The target is the CRISPR-associated endoribonuclease Cas2 from Streptomyces: MMDLLLTYDVDTTSPEGAKRLRRVAKLCEGYGLRVQKSVFEIVADDAELLRLLARIDSTIDTERDSIRIYRLPHNGLADVQTLGIARVQSHRDDLVL

The starting antibody Fv, with VH and VL each numbered sequentially, is: VH: EVQLVESGGGLVQPGGSLRLSCAASGFSISDFFIHWVRQAPGKGLEWVAYINLDGSGTSYADSVKGRFTISADTSKNTAYLQMNSLRAEDTAVYYCARDLEGYFFSFAYWGQGTLVTVSS VL: DIQMTQSPSSLSASVGDRVTITCRASQSVGFFTAWYQQKPGKAPKLLIYSATNLQSGVPSRFSGSRSGTDFTLTISSLQPEDFATYYCQQVDVDNLTATFGQGTKVEIK

The two are predicted to dock like this:
Amino acid sequence: MMDLLLTYDVDTTSPEGAKRLRRVAKLCEGYGLRVQKSVFEIVADDAELLRLLARIDSTIDTERDSIRIYRLPHNGLADVQTLGIARVQSHRDDLVL
Amino acid sequence: EVQLVESGGGLVQPGGSLRLSCAASGFSISDFFIHWVRQAPGKGLEWVAYINLDGSGTSYADSVKGRFTISADTSKNTAYLQMNSLRAEDTAVYYCARDLEGYFFSFAYWGQGTLVTVSS
Amino acid sequence: DIQMTQSPSSLSASVGDRVTITCRASQSVGFFTAWYQQKPGKAPKLLIYSATNLQSGVPSRFSGSRSGTDFTLTISSLQPEDFATYYCQQVDVDNLTATFGQGTKVEIK
Repeated sequence: MMDLLLTYDVDTTSPEGAKRLRRVAKLCEGYGLRVQKSVFEIVADDAELLRLLARIDSTIDTERDSIRIYRLPHNGLADVQTLGIARVQSHRDDLVL
Repeated sequence: EVQLVESGGGLVQPGGSLRLSCAASGFSISDFFIHWVRQAPGKGLEWVAYINLDGSGTSYADSVKGRFTISADTSKNTAYLQMNSLRAEDTAVYYCARDLEGYFFSFAYWGQGTLVTVSS
Repeated sequence: DIQMTQSPSSLSASVGDRVTITCRASQSVGFFTAWYQQKPGKAPKLLIYSATNLQSGVPSRFSGSRSGTDFTLTISSLQPEDFATYYCQQVDVDNLTATFGQGTKVEIK
């Protein structure tokens, strides 16, 4: 099992981009905890990570969108300092509806 | 130093059984996927199976499903390939392999291989 | 049922030549292609992972690239130790299985 931090920046200047954003967020929710609007904390084995990356790759526009995955040290997600509101954010802020 | 050492290969008749071992050192098999990859004489590489003790379990190539079983003993830091109902086309050098950490199916570490010959 | 078509199946080259080996996936499953080198009687050695990433300890004359379902291994200046058989590999992400190309034997001219 690996501890991962996944961040994304999807180009939403079009309706197609807004749809891609919702789909990326929904995919990430299947694998981890949304801690900020575009930030997920993920615990996955190597096979789960491979599948997630393949699904994201098929969803994004590689010329418009950016995905970053930080591979943390063992148990790196257990050692997080927070300031302000530490609640898990809903992905509902990304939904148009 | 990461090392993998296969053993248990030999000559066996069709329909027979054989168990291969993959002894690991320099890492814990509980933390990584362990794979078996085989190569028939003069032929290319064929992935056979993996085991993951921390999560997703096992997977098998269609050519061996129902006949081969991959398992592990963490106390011995060793993986096993139980091969039953062996056929002539199972004749190969069998390698065990470990992934590069975080890059599934990127076989960074290999054993020396063990030869299995299935012949009358 | 994903197949890899690797070309050429063999080639003859001289030290210093630029060598290119191509692998085409029957259907694209992403950028998870790996490349391996194998010498007779030895286990394969990982050269490239994730289509373009050079494995630690592999000389920089080796490089990988991807264009759609076409994956290429390039050796910019062939060395005597590079005469070997090369295999590409892809992943069936849905079934979590791996498939290797049939291999390319690089021989001394």

Every complex here is a computed model, so the structures and binding outcomes are predictions, not measurements.

VH Asp54 hydrogen-bonds to the backbone of target Met1, and the backbone of VH Gly102 bonds to target Asp46 and Arg71. What happens with VH Asp54Gly and Gly102Glu together? Predicted binding is greatly reduced, and no reliable pose emerges. A lost bond or a new acid beside target Asp46 could be responsible. The starting design remains the baseline.

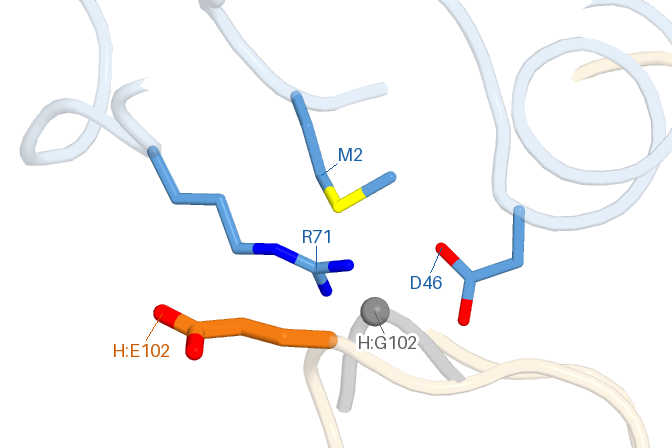
VH Gly102Glu is laid onto the earlier pose, with the old residue gray, the new one orange, and target Met2, Asp46 and Arg71 blue. The close-ups each come from a single predicted structure, whose polar contacts are dashed; some don't hold up in repeat predictions, and the text doesn't count them.

VH Phe33 rests against target Asp45, Asp46 and Ala47, and VH Phe104 against target Asp46, Ala47 and Leu50. How do Phe33Trp and Phe104Tyr fare? Predicted binding is essentially unchanged, so neither is kept. Both new rings hydrogen-bond to target Asp46, but VH Asn52 and Ser56 lose their bonds to target Asp45, which may cancel the gain.

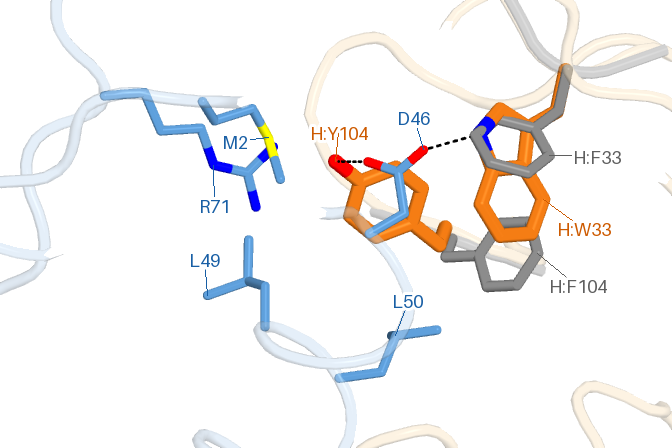
VH Phe33Trp and Phe104Tyr appear in the new pose near target Asp46, Leu49 and Leu50.

What if that ring goes instead, with VH Phe33Met, while VL Gly30Asp replaces a glycine grazing target Asp57? The pair is predicted to destabilize the complex. With no trustworthy pose, lost aromatic packing and repulsion between acids are only possible explanations.

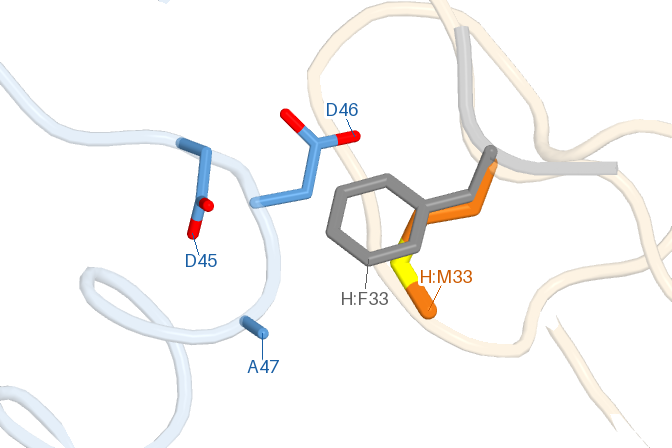
VH Phe33Met is overlaid on the earlier pose beside target Asp45, Asp46 and Ala47.

What does VH Phe104Tyr do alone, at the ring touching target Asp46, Ala47 and Leu50? It leaves predicted binding about level and is set aside. Tyrosine bonds to target Asp46 and reaches Leu49, but the binder loses contacts with target Asp45 and Ala47, apparently an even trade.

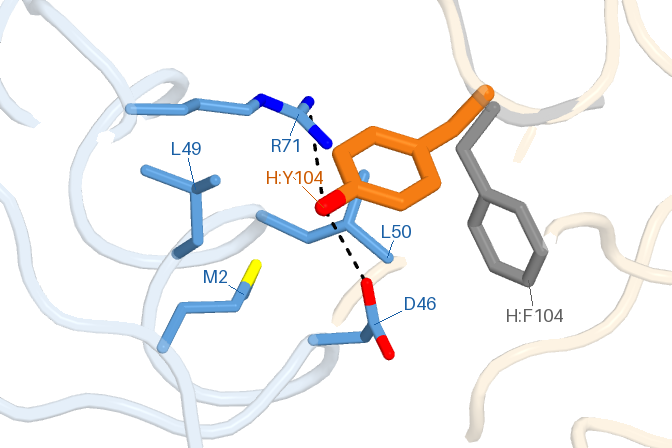
VH Phe104Tyr is shown in the new pose with target Asp46, Leu49 and Leu50.

And VH Phe33Trp alone, over target Asp45, Asp46 and Ala47? Again predicted binding hardly moves. The indole donates a hydrogen bond to target Asp46, perhaps only making up for the bonds lost at target Asp45.

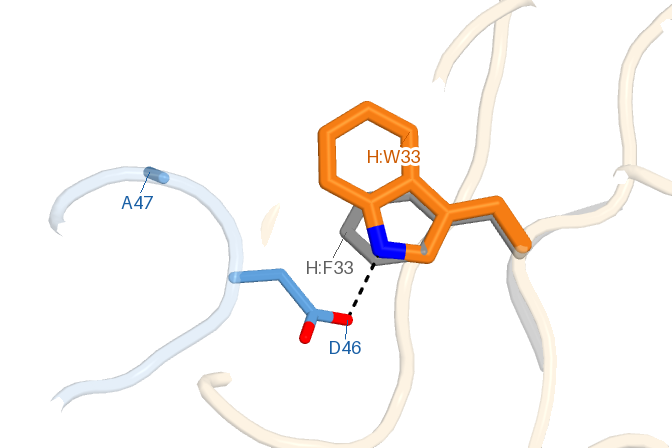
VH Phe33Trp is shown in the new pose with target Asp46 and Ala47.

VH Glu101 only brushes target Asp46 and Arg71. Does reversing its charge with Glu101Arg matter? Predicted binding stays much the same. The arginine lies against target Met2, and the result suggests that charge counts for little at this position.

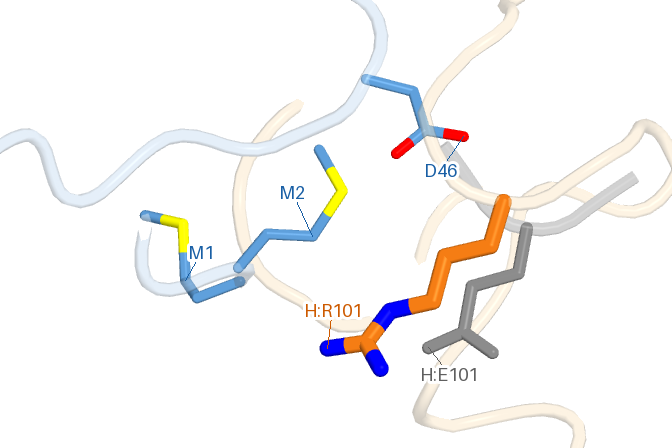
VH Glu101Arg is drawn with target Met1, Met2 and Asp46.

VL Val93 sits against target Leu50, Arg51 and Ala54, with its backbone bonded to that arginine. What follows from Val93Lys? Predicted binding is reduced, and the binder cannot be placed with confidence. A positive charge probably sits poorly between the target's leucine and arginine.

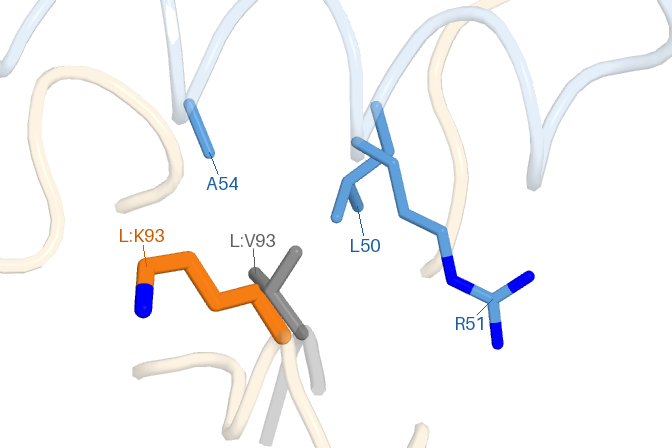
VL Val93Lys is drawn with target Leu50, Arg51 and Ala54.

Suppose VH Phe104Tyr returns, over target Asp46, Ala47 and Leu50, alongside VL Phe31Leu, which replaces a ring lying on target Asp57. What then? This combination is predicted to stabilize the complex and becomes the baseline. The pose shifts: VH Tyr104 covers target Leu49, Leu50 and Leu53, VL Leu31 touches target Leu53 and Asp57, and VH Tyr50 and Asn52 hydrogen-bond to target Asp46. Better burial of the target's leucines is a likely reason. Since tyrosine alone was neutral, the VL swap appears to make the difference, though it may need its partner.

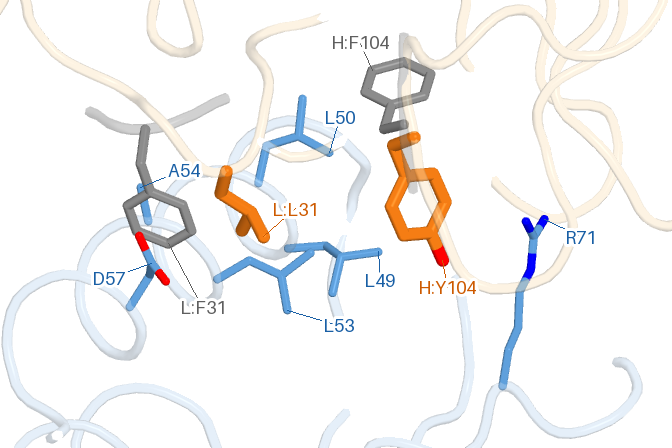
VH Phe104Tyr and VL Phe31Leu appear in the new pose with target Leu49, Leu50, Leu53 and Asp57.

VH Gly55 now shares a backbone hydrogen bond with target Met1, and VL Val93 touches target Leu50 and Arg51. How do the larger side chains of VH Gly55Ile and VL Val93Met fare? Predicted binding falls. Isoleucine touches target Met1, Met2, Asp45 and Asp46 but lacks the backbone bond, while methionine keeps valine's neighbors. Covering acids with hydrocarbon may be costly, although neither swap is isolated.

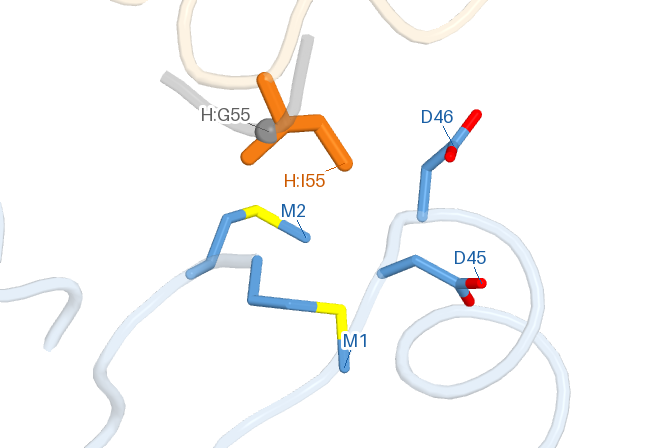
VH Gly55Ile is drawn with target Met1, Met2, Asp45 and Asp46.

What about VH Tyr104Trp, on the target's leucine patch, with VL Leu31Asn, beside target Leu53 and Asp57? Together they are predicted to destabilize the complex severely, leaving no dependable pose. The larger ring may fit badly, or the polar amide may be a poor partner for target Leu53.

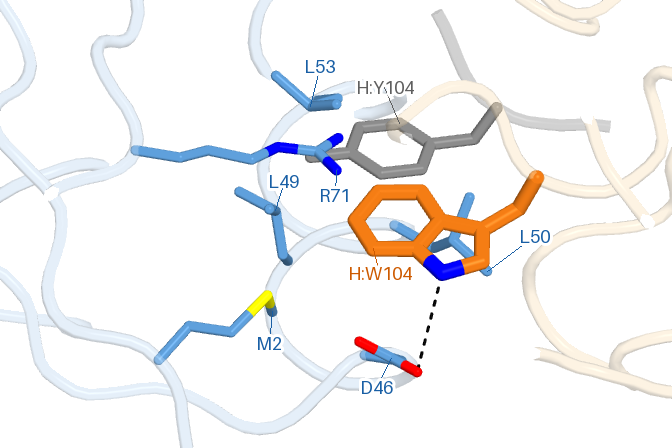
VH Tyr104Trp is drawn with target Leu49, Leu50 and Leu53.

Back at the glycine bonded to target Met1, what does VH Gly55Ser do? Predicted binding is improved, and serine joins the baseline. It contacts target Met2 and hydrogen-bonds to target Asp46. A small hydroxyl side chain plausibly satisfies that carboxylate in a way isoleucine cannot.

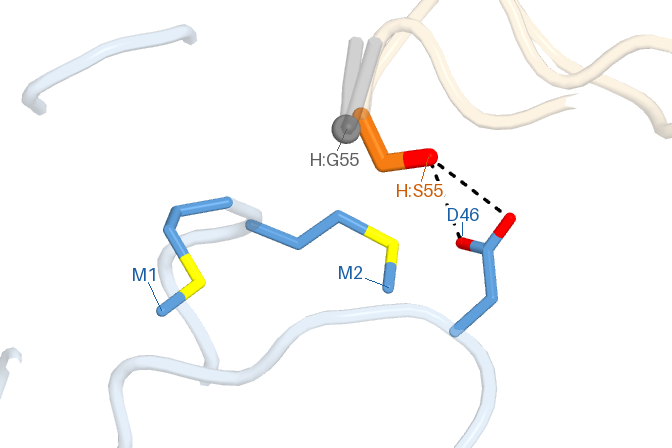
VH Gly55Ser is drawn with target Met1, Met2 and Asp46.

VH Asp54 now leans on target Met2, and VH Tyr104 still covers the leucine patch. What comes of Asp54Ile with Tyr104Trp? Predicted binding drops sharply. Isoleucine keeps the methionine contact, while tryptophan touches target Leu49, Leu53 and Arg71 but leaves Leu50. Tryptophan has now featured in two large losses, which casts suspicion on it, though both trials carry another swap.

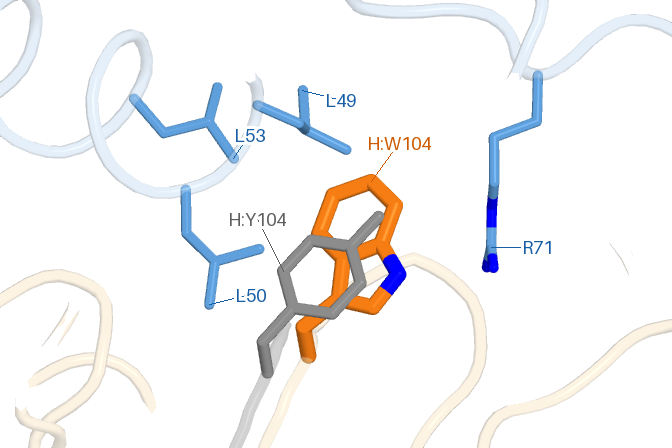
VH Tyr104Trp is drawn with target Leu49, Leu50, Leu53 and Arg71.

What if VH Asp54Ala simply trims the acid beside target Met2? Predicted binding is about unchanged, and the baseline stands. Alanine still reaches the methionine, so the carboxylate seems dispensable in this pose.

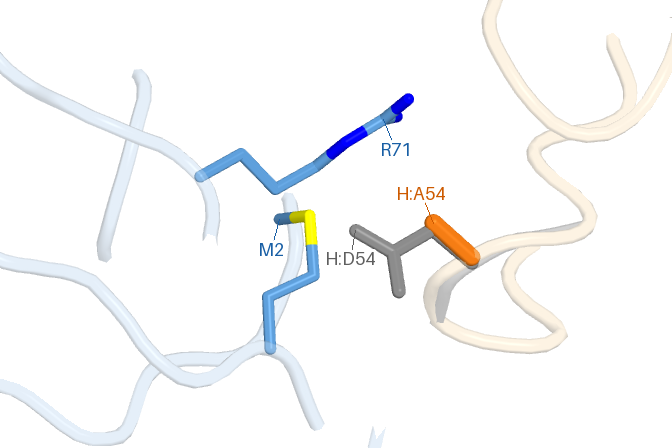
VH Asp54Ala is drawn with target Met2 and Arg71.

And if VH Asp54Ala comes with VL Leu96Val, shortening a side chain that touches target Asp46 and Ala47? The pair is predicted to stabilize the complex, and both enter the baseline. Alanine stays on target Met2, while valine keeps leucine's contacts and adds target Leu50. Because alanine alone was neutral, the compact valine's fit probably drives the gain, possibly with alanine's help.

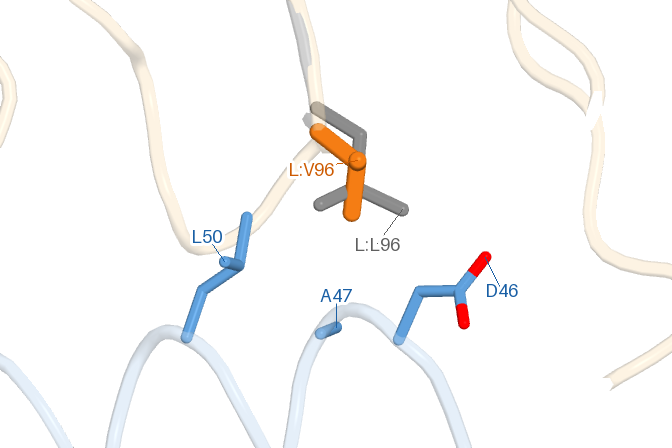
VL Leu96Val is drawn with target Asp46, Ala47 and Leu50.

VH Asn52 hydrogen-bonds to target Asp46, and VL Leu31 spans target Leu53 and Asp57. How do the conservative swaps VH Asn52Gln and VL Leu31Val turn out? They reduce predicted binding. Glutamine touches target Asp46 without bonding to it, and valine keeps target Asp57 but misses Leu53. Side-chain length may matter at either site.

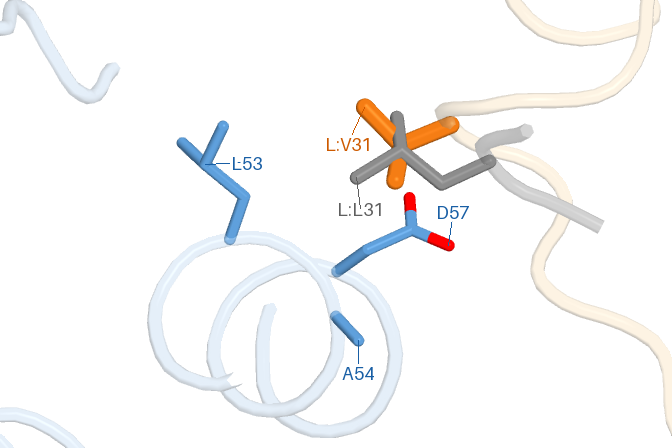
VL Leu31Val is drawn with target Leu53, Ala54 and Asp57.

What do VL Leu31Trp, by target Leu53 and Asp57, and VL Val96Trp, by target Asp46, Ala47 and Leu50, do together? The result is a large reduction in predicted binding, with no convincing arrangement of the complex. One or both indoles are probably too bulky for the space.

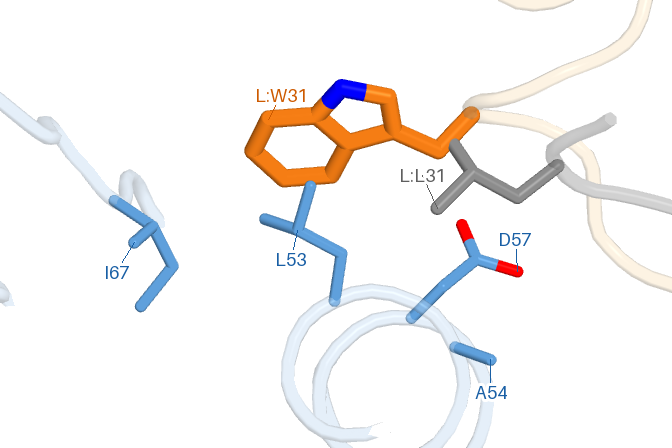
VL Leu31Trp is drawn with target Leu53, Ala54, Asp57 and Ile67.

VL Phe32 lies across target Leu50 and Leu53. What is the effect of Phe32Asp? It is predicted to destabilize the complex. Aspartate gives up those leucine contacts and sits near target Asp57, so lost hydrophobic packing and charge repulsion likely both contribute.

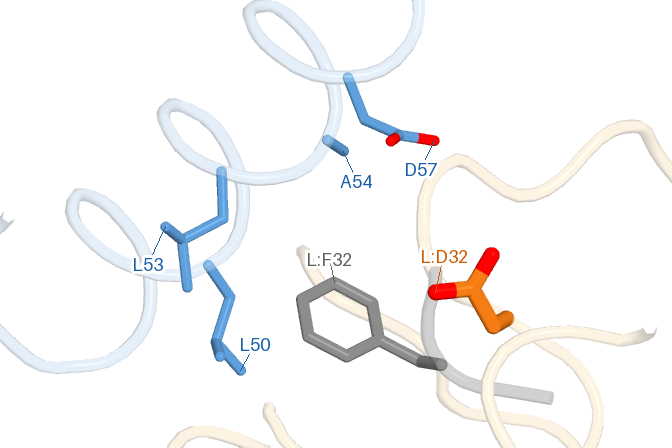
VL Phe32Asp is drawn with target Leu50, Leu53, Ala54 and Asp57.

VH Ser55 bonds to target Asp46 and the Met1 backbone, while VL Asp94 forms a salt bridge with target Arg51. Where do VH Ser55Tyr and VL Asp94Gln lead? Predicted binding is greatly reduced. Tyrosine touches target Met1, Met2 and His74 without serine's hydrogen bonds, and glutamine only skims target Ala47 and Arg51. Either polar loss could explain the drop.

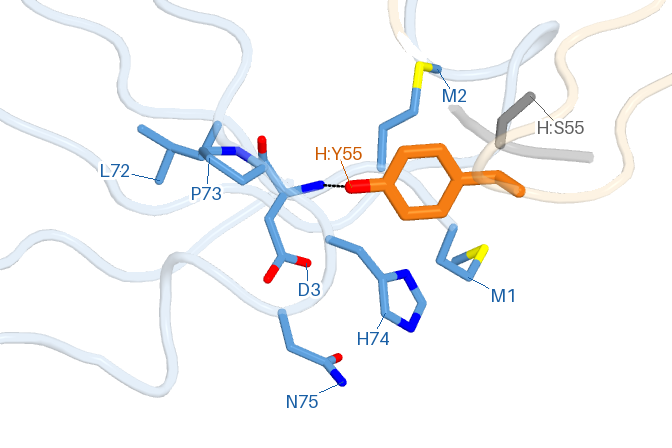
VH Ser55Tyr is drawn with target Met1, Met2 and His74.

The best design overall carries VH Asp54Ala, Gly55Ser and Phe104Tyr with VL Phe31Leu and Leu96Val. Its predicted binding is greatly improved over the start, and its interface is modeled with confidence.

Its sequence is: VH: EVQLVESGGGLVQPGGSLRLSCAASGFSISDFFIHWVRQAPGKGLEWVAYINLASSGTSYADSVKGRFTISADTSKNTAYLQMNSLRAEDTAVYYCARDLEGYYFSFAYWGQGTLVTVSS VL: DIQMTQSPSSLSASVGDRVTITCRASQSVGLFTAWYQQKPGKAPKLLIYSATNLQSGVPSRFSGSRSGTDFTLTISSLQPEDFATYYCQQVDVDNVTATFGQGTKVEIK

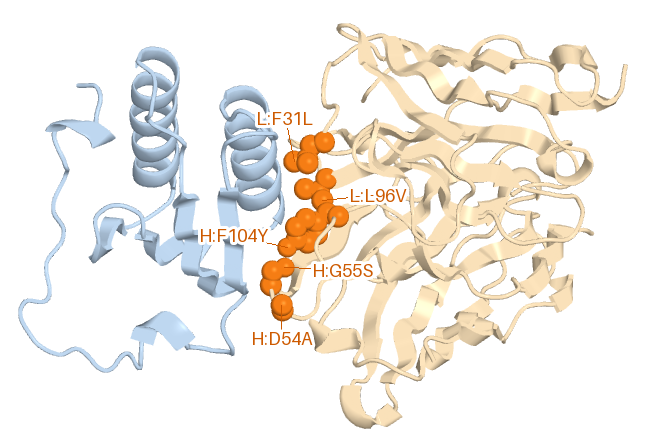
The final complex shows the target in pale blue and the binder in pale orange, with side chains changed from the start as orange spheres.

So what does this target want from a binder? The predictions favor well-fitted hydrophobic cover for its helical Leu49, Leu50 and Leu53. That cover comes from aromatic rings at VH Tyr104, VH Phe105 and VL Phe32, and from modest aliphatic side chains at VL Leu31, Val93 and Val96.

Around this patch, they favor closely matched polar partners. Target Asp46 takes hydrogen bonds from VH Tyr50, Asn52 and the small Ser55, with VH Phe33 alongside, and target Arg51 pairs with the acidic VL Asp94. VH Ser55 also holds the backbone of target Met1, while alanine suffices at VH 54 against target Met2.

The predictions disfavor an acid at VL 32 and lysine at VL 93. Less certainly, since the evidence comes from paired swaps, they argue against tryptophan at VH 104, VL 31 or VL 96, bulk at VH 55, and giving up the bonds to target Asp46 or Arg51.